The starting design was a 90-residue helical minibinder set against a bacterial protein of the carboxymuconolactone decarboxylase family. All structures and changes in binding described here came from prediction, and none from measurement.

Target: MSKTENGEKILSILNPGAAEQVKALLNDIAPDFAKIFVEFPFGTIYARENLDLRSREIATLAALVTKGTAPGEIKTHIVCALNAGLTREEIVEIIMQMAVYAGFPEAISGLALAKEVFTELDAQ

Starting design: SSFSDKLYAMAVLMFRLKKLAEEVEGKSDDEIAKTIVEEVRKIAKEAKEKKLVPRDPREILKWALFYLKIKGLSEDAAKKAGELLEELLQ

The predicted pose of the binder on its target:
């Protein structure tokens, strides 16, 4: 399968509308970047066989919580982790672990975002 | 930002489709079709209110059926869902 086809397959599990949202946002100024968004993170990196999708989302969430600069991406990837089969309890554990390696402020902020996500999903 | 909110909303769409797949387990094709269409219309209404994409119930149904077929949805249930949605959109 092409890199685009691999990326679309993975996104269909995690975030099925994401490619269309990127295209809608960027098609007028950076149409090639919407294709790159599908092909590289998902079609090239996530598609590599030596690490499964669940583990990919664990690593991604840990990296985002450690950086702490993109709360919208943290919230999105909390939901992507659920879609990849992680439990809420596992997501909490991943974020708590960052108190050791990133810092308590990063972990507290990540846990607050997880609480927001879980509250929003329960209100659906 | 607005873009970040839209990506989040699309991930939530998938979460709702996973719950829908669980909800229809063990039901008849007629009950499955009704359940799918009710959820699709609710999602479409919310998407219109929040100015999300996709917001057209036909497009949302297409995504729902794609996912649910991976999970074993019958062709009969999928066809009935399509017919029911078109009937309700008249």
């Amino acid at each position: 399968m092409s890199k685009t086809e691999n990326g679309e397959k993975i996104l269909s599990i995690l975030n099925p509308g994401a490619a269309e949202q990127v295209k809608a946002l960027l098609n007028d100024i950076a149409p090639d970047f919407a294709k790159i968004f599908v092909e590289f993170p998902f079609g090239t990196i996530y598609a590599r066989e030596n690490l499964d999708l669940r583990s990919r989302e664990i690593a991604t969430l840990a990296a985002l919580v450690t950086k702490g600069t993109a709360p919208g991406e943290i919230k999105t990837h909390i939901v992507c982790a659920l879609n990849a089969g992680l439990t809420r309890e596992e997501i909490v554990e991943i974020i708590m672990q960052m108190a050791v390696y990133a810092g308590f402020p990063e972990a507290i902020s990540g846990l607050a975002l997880a609480k927001e996500v879980f509250t929003e999903l329960d209100a659906q | 930002s607005s873009f970040s909110d839209k990506l989040y909303a699309m991930a939530v769409l998938m979460f709702r489709l996973k719950k829908l797949a669980e909800e229809v387990e063990g039901k008849s094709d007629d009950e499955i079709a009704k359940t799918i269409v009710e959820e699709v219309r609710k999602i479409a209404k919310e998407a219109k209110e929040k100015k999300l994409v996709p917001r057209d119930p036909r497009e949302i149904l297409k995504w729902a059926l794609f996912y649910l077929k991976i999970k074993g949805l019958s062709e009969d249930a999928a066809k009935k869902a399509g017919e029911l949605l078109e009937e309700l959109l008249q």

The binder's first helix supplied most of the interface. Its Phe3, Lys6, Leu7 and Met10 lay along the target stretch from Asn15 to Leu25, while its Tyr8, Ala11, Val12 and Phe15 faced the target helices carrying Val79 and Leu121. A binder loop reached target Gln21 through Val53, and the third helix rested Trp63 against target Pro16. Every replacement below was made in the binder.

## Variant 1: positions 6 and 15

Lys6→Asp + Phe15→Ile was expected to hurt binding relative to the starting design, which stayed the running best. In the first helix, Lys6 had leaned on target Gln21, and Phe15 had covered target Leu82 and Leu121. The variant could not be placed reliably on the target, so there were no new contacts to interpret. Either the charge reversal or the loss of the ring could have been responsible.

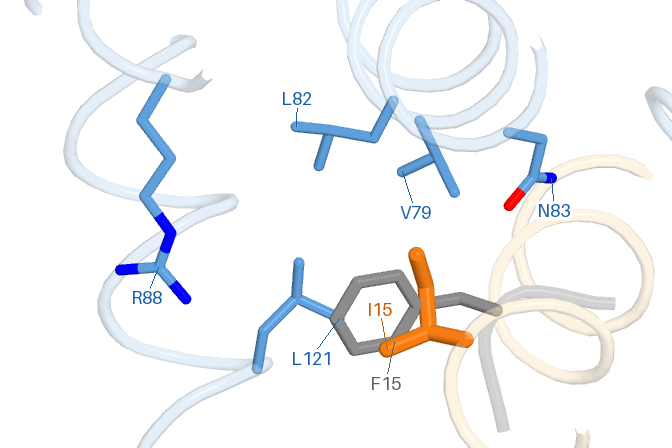
Phe15→Ile, with the old side chain in gray, the new one in orange, and target residues including Leu82, Asn83 and Leu121 in blue. Each close-up shows one of several predicted models, with close polar atoms joined by dashes; the text goes by what most predictions agree on, which may be fewer bonds.

## Variant 2: positions 10 and 66

Met10→Asn + Phe66→Ile was expected to help greatly, and both replacements were carried into the new running best. Met10 had rested against target Gly17 and Gln21, whereas Asn10 hydrogen-bonded to the backbone of target Pro16. In the third helix, Ile66 settled against target Ser12, which Phe66 had only grazed. A short amide suits a loop with an available backbone carbonyl, so the new bond was a plausible source of the gain, although the pair did not separate the two effects.

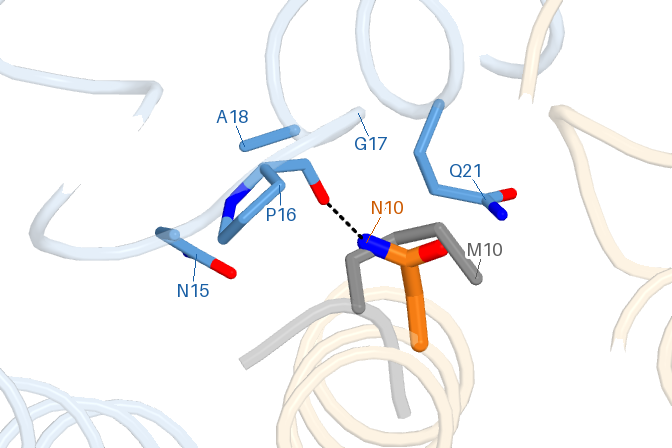
Met10→Asn beside target Asn15, Pro16, Gly17 and Gln21.

## Variant 3: positions 14 and 15

With Met14→Leu + Phe15→Tyr, the change was expected to hurt badly, and it was dropped. Binder Leu14 kept the methionine's contact with target Pro16 and added target Ile13, Leu14 and Asn83. Its neighbor Tyr15 held on to target Leu82 and Leu121 but no longer lay against Val79 or Asn83. The added hydroxyl may have fitted poorly in this largely nonpolar patch. Broader contact at position 14 did not make for a better design.

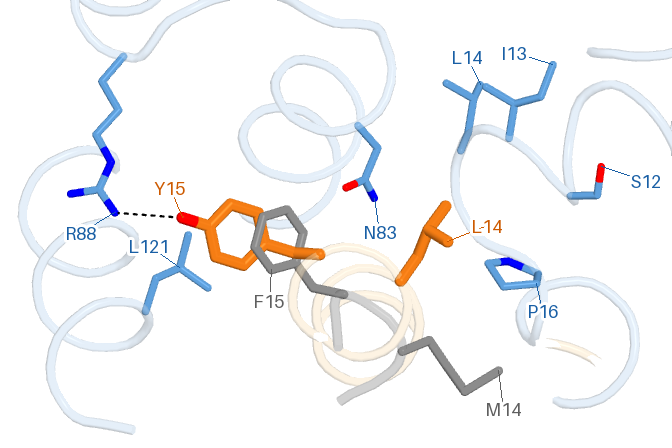
Met14→Leu + Phe15→Tyr near target Ile13, Pro16, Asn83 and Leu121.

## Variant 4: positions 3 and 7

Phe3→Tyr + Leu7→Phe, near the start of the first helix, was expected to hurt substantially and was not kept. Phe3 had spanned target Val22, Leu25 and Leu26, but Tyr3 reached only Leu25. Phe7 retained the leucine's contacts with target Ala18 and Gln21, adding Val22 and a backbone hydrogen bond to Asn15. Elsewhere, binder Asn10 lost its bond to the target loop. A polar hydroxyl facing aliphatic side chains was one possible cost, and a shift of the helix was another.

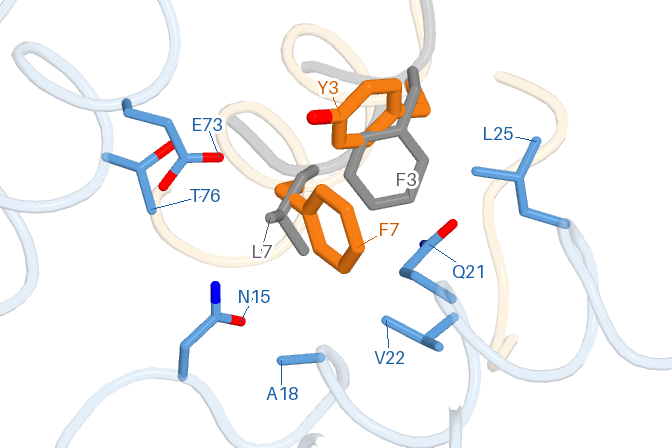
Phe3→Tyr + Leu7→Phe with target Ala18, Gln21, Val22 and Leu25.

## Variant 5: positions 10 and 14

The pair Asn10→Met + Met14→Gln was expected to hurt, leaving the running best unchanged. The restored Met10 touched target Pro16 and Gly17 but could not make the asparagine's hydrogen bond. Gln14 stayed against target Pro16, as Met14 had, and gained contacts that included bonds to the backbone of target Ser12 and Ile13. This was consistent with Asn10 being useful, and suggested that nearby hydrogen bonds were no automatic substitute.

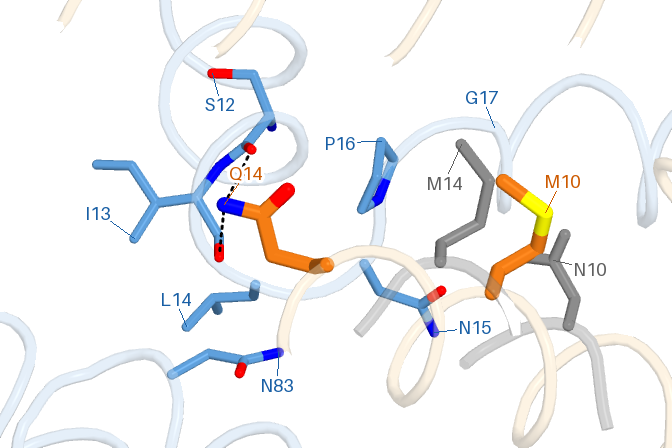
Asn10→Met + Met14→Gln along target Ser12 through Gly17, with target Asn83.

## Variant 6: positions 53 and 63

Val53→Pro + Trp63→Thr was expected to hurt severely and was discarded. In the binder loop, Val53 had contacted target Glu20, Gln21 and Ala24, with a backbone hydrogen bond to Gln21. Proline, which has no backbone NH and restricts loop shape, made no lasting contact. Trp63 had stretched across target Ser12, Pro16, Gly17 and Glu20, hydrogen-bonding to the last, while the small Thr63 reached only Pro16. Both losses probably contributed.

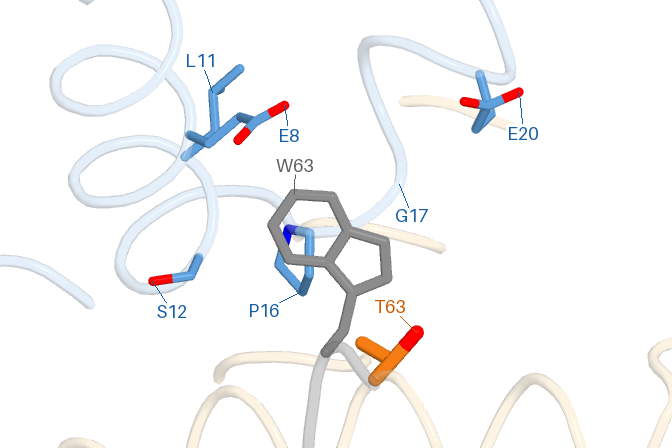
Trp63→Thr opposite target Ser12, Pro16, Gly17 and Glu20.

## Variant 7: positions 15 and 53

Combining Phe15→Thr + Val53→Pro was expected to hurt a great deal, so neither was retained. Thr15 merely brushed target Val79, Asn83 and Leu121, where the phenyl ring had sat firmly, and it missed Leu82. Pro53 again gave up the valine's hold around target Gln21. Threonine was probably too short to bridge the two target helices, though the proline could also have explained the decline.

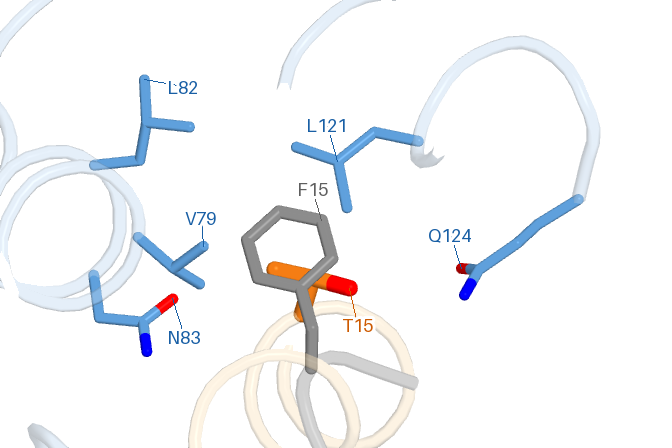
Phe15→Thr among target Val79, Leu82, Asn83 and Leu121.

## Variant 8: positions 11 and 13

Ala11→Lys + Leu13→Phe was expected to hurt sharply and was set aside. Midway along the first helix, Ala11 had sat directly against target Val79, while Leu13 had only skimmed target Gln124. No dependable bound arrangement emerged for the variant. The likelier culprit was the lysine, which put a long, charged side chain where a methyl group had met a nonpolar surface.

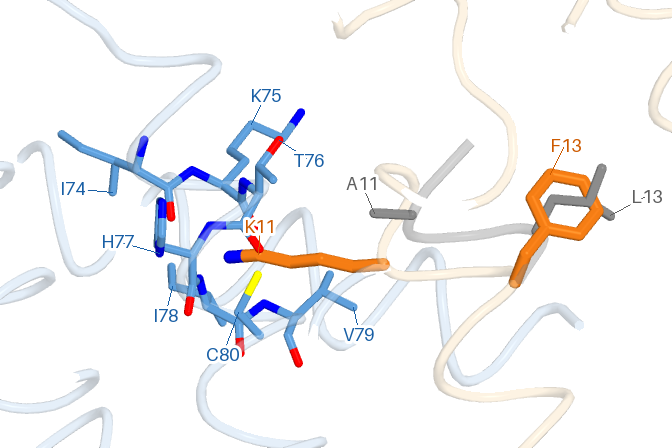
Ala11→Lys + Leu13→Phe laid onto the earlier design's pose, near target Lys75, Thr76 and Val79.

## Variant 9: positions 7 and 53

Next came Leu7→Asn + Val53→Phe, which was expected to hurt heavily and was not adopted. Asn7 traded the leucine's contacts with target Ala18 and Gln21 for hydrogen bonding to target Asn15. Phe53 stayed against target Glu20 and Gln21 but lost Ala24 and the backbone bond. Binder Asn10 also switched its bond from target Pro16 to Gly17. Position 7 may have needed nonpolar bulk, or the binder loop may have accommodated a ring poorly.

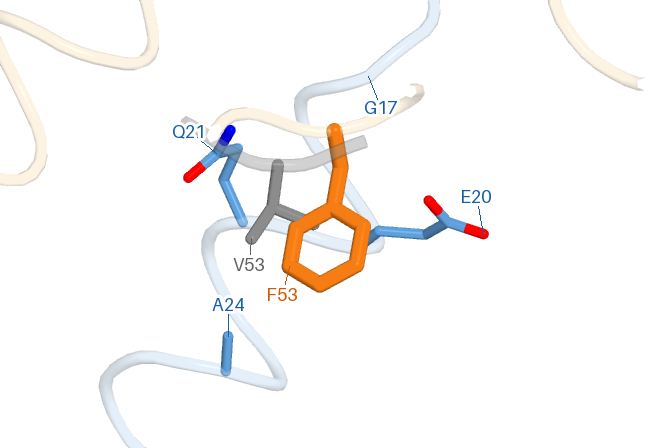
Val53→Phe next to target Gly17, Glu20, Gln21 and Ala24.

## Variant 10: positions 6 and 10

Lys6→Gln + Asn10→Met was expected to hurt by a wide margin, and the running best stood. Lys6 had lain against target Leu25, whereas Gln6 met target Gln21. Met10 touched target Pro16 without bonding to its backbone. Both variants that restored this methionine fared worse, which strengthened the case for Asn10, although each carried another replacement.

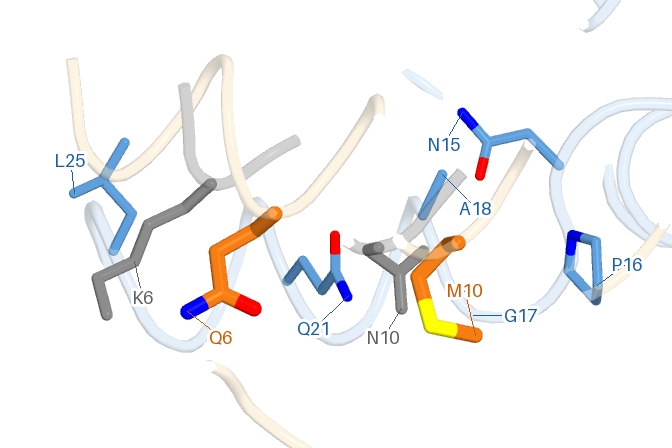
Lys6→Gln + Asn10→Met with target Pro16, Gly17, Gln21 and Leu25.

## Variant 11: positions 46 and 63

Together, Glu46→Asn + Trp63→Tyr were expected to hurt greatly, and both were left behind. Glu46, in the second helix, had made only glancing contact with target Gln124, and Asn46 had no consistent partner. Tyr63 still covered target Pro16 and Gly17 but lost the tryptophan's contacts with Ser12 and Glu20, including the hydrogen bond. The smaller footprint was only a tentative explanation, since position 46 could have acted through the binder's own fold.

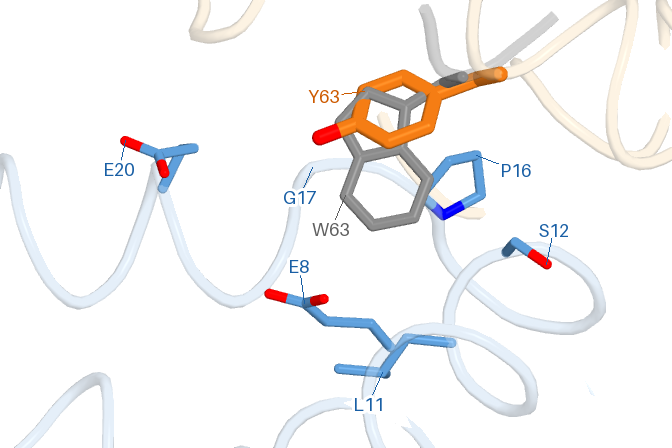
Trp63→Tyr facing target Ser12, Pro16, Gly17 and Glu20.

## Variant 12: positions 54 and 63

Pro54→Ser + Trp63→Phe was expected neither to help nor to hurt appreciably, so the running best was kept. In the loop, Ser54 only brushed target Gly17, where Pro54 had rested. Phe63 covered target Pro16 and Gly17 and gave up Ser12 and Glu20, just as Tyr63 had. The tryptophan's bond to target Glu20 therefore seemed dispensable here, and the contacts at position 63 did not explain why variant 11 fared so much worse.

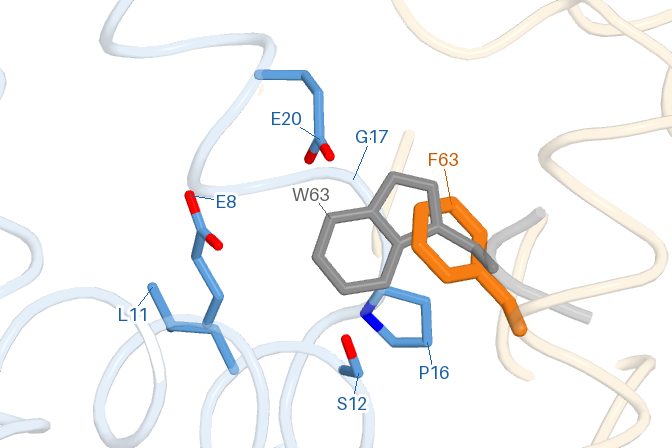
Trp63→Phe alongside target Ser12, Pro16, Gly17 and Glu20.

## Variant 13: positions 8 and 13

The replacements Tyr8→Asp + Leu13→Arg were expected to hurt severely and were dropped. Tyr8 had lain against target Lys75, Val117 and Glu120 and hydrogen-bonded to that glutamate, while binder Leu13 had been peripheral. The variant's position on the target was too uncertain to read. Aspartate would have removed the ring and brought a negative charge toward target Glu120, a plausible but unisolated cause.

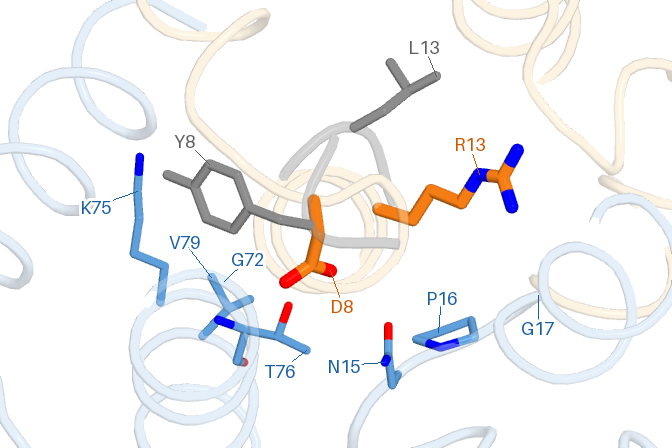
Tyr8→Asp + Leu13→Arg laid onto the earlier design's pose, with target Gly72, Lys75, Thr76 and Val79.

## Variant 14: positions 7 and 59

Leu7→Phe + Glu59→Ser was expected to help, and it became the running best. Where Leu7 had touched target Ala18 and Gln21, Phe7 reached Ala18, Val22, Phe37 and Thr76. In the third helix, Glu59 had sat close to the like charge of target Glu20, which the neutral Ser59 only grazed. Better nonpolar filling and relief of repulsion could both have contributed. Phe7 had also appeared in variant 4, so that setback probably came from Tyr3 or from the combination.

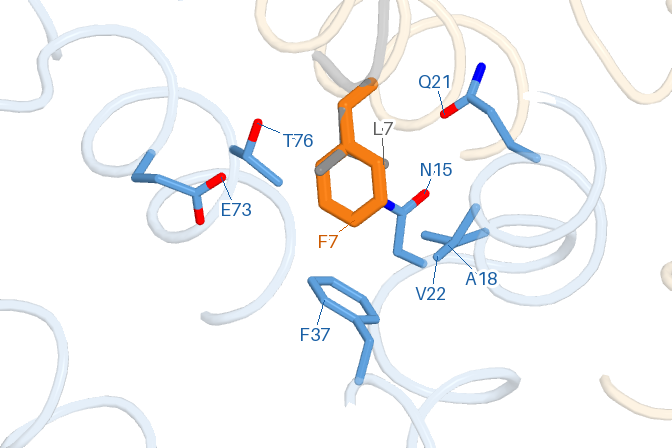
Leu7→Phe amid target Ala18, Val22, Phe37 and Thr76.

## Variant 15: positions 50 and 67

Adding Lys50→Arg + Tyr67→Arg was expected to help, and both were carried forward. Position 50, in the second helix, had no stable target contact before or after. In the third helix, Tyr67 had rested on target Ile13 and Pro16. Arg67 lay along target Ser12 and Ile13 and hydrogen-bonded to the Ile13 backbone and to target Asn83. Arginine has the reach and the donor groups to link such separate sites, making position 67 the likelier contributor.

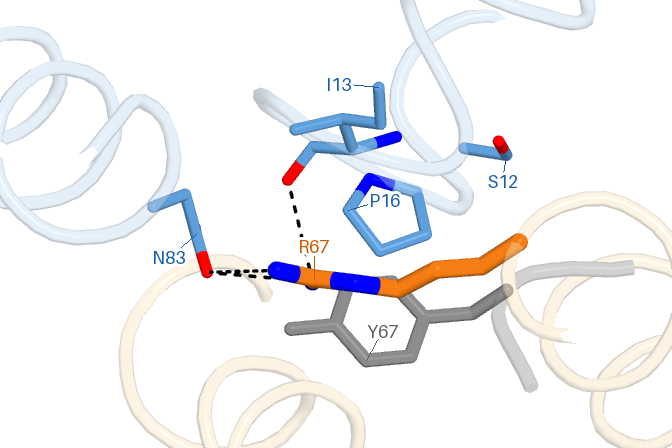
Tyr67→Arg with target Ser12, Ile13, Pro16 and Asn83.

## Variant 16: positions 63 and 66

Trp63→Thr + Ile66→Asp was expected to hurt and did not displace the running best. By now Trp63 also reached target Glu8 and Leu11, but Thr63 again met only target Pro16. Ile66 had lain against target Lys9 and Ser12, whereas Asp66 scarcely reached Ser12 and formed no salt bridge with the lysine. The third helix had probably lost too much nonpolar contact.

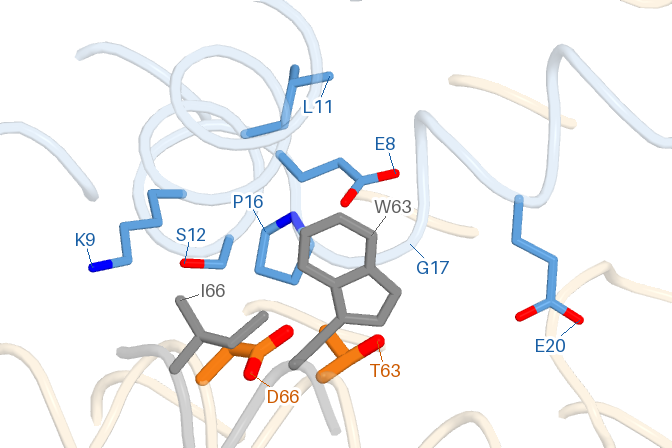
Trp63→Thr + Ile66→Asp across from target Glu8, Lys9, Ser12, Pro16 and Glu20.

## Variant 17: positions 15 and 53

Phe15→Tyr + Val53→Leu was expected to hurt badly and was not kept. Leu53 preserved the valine's contacts with target Glu20 and Gln21, including the backbone bond. Tyr15 gained a backbone hydrogen bond to target Asn83 but lost the phenylalanine's close fit against Val79 and Asn83, as in variant 3. That repetition pointed toward the hydroxyl, although tyrosine was never tried alone.

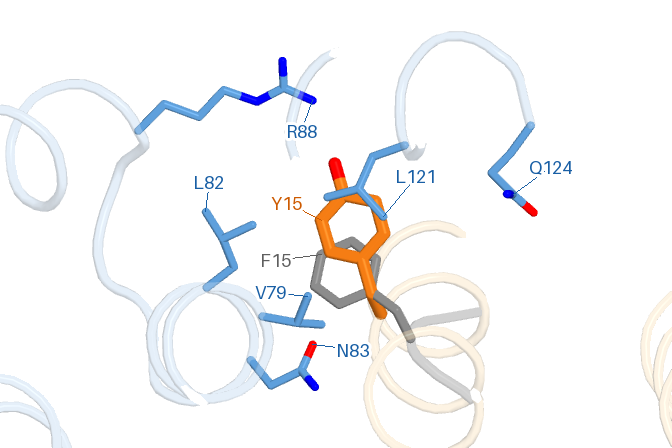
Phe15→Tyr beside target Val79, Leu82, Asn83 and Leu121.

## What this target wants

The best design overall was variant 15, predicted to bind far better than the start. It carried Leu7→Phe + Met10→Asn + Lys50→Arg + Glu59→Ser + Phe66→Ile + Tyr67→Arg, and its interface was modelled with confidence.

Final design: SSFSDKFYANAVLMFRLKKLAEEVEGKSDDEIAKTIVEEVRKIAKEAKERKLVPRDPRSILKWALIRLKIKGLSEDAAKKAGELLEELLQ

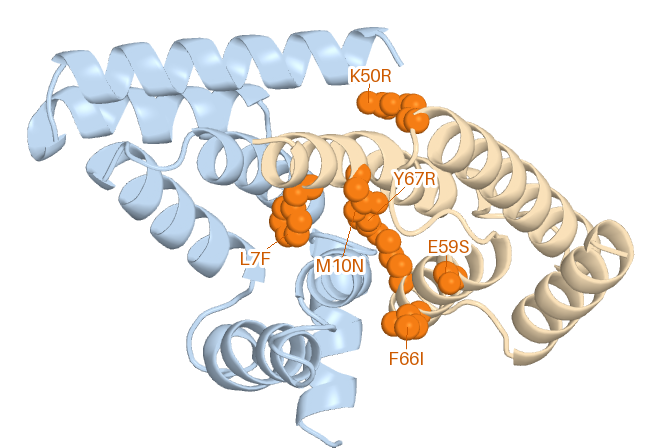
The whole final complex, with the target in pale blue, the binder in pale orange, and side chains that differ from the start as orange spheres.

Because replacements came in pairs, preferences at single positions remained inferences. On the binder's first helix, the predictions favored a mostly nonpolar face: Phe3 at target Leu25, Phe7 between target Ala18 and Thr76, a small Ala11 against target Val79, and Phe15 across target Val79, Leu82 and Leu121. Polar groups were favored where they had a definite partner, as with Tyr8 at target Glu120 and Asn10 at the backbone of target Pro16.

Beyond that helix, the favored binder held target Gln21 through Val53 and covered target Pro16 and Gly17 with Trp63, for which phenylalanine seemed tolerable. It placed a neutral Ser59 near target Glu20, set Ile66 against target Lys9 and Ser12, and bridged target Ile13 and Asn83 with Arg67.

The predictions disfavored variants with tyrosine at binder positions 3, 15 or 63, smaller nonaromatic residues at 15 or 63, or a new charge at 8, 11 or 66. They also went against every variant that replaced binder Lys6 or Val53, made position 7 polar, or returned Asn10 to methionine.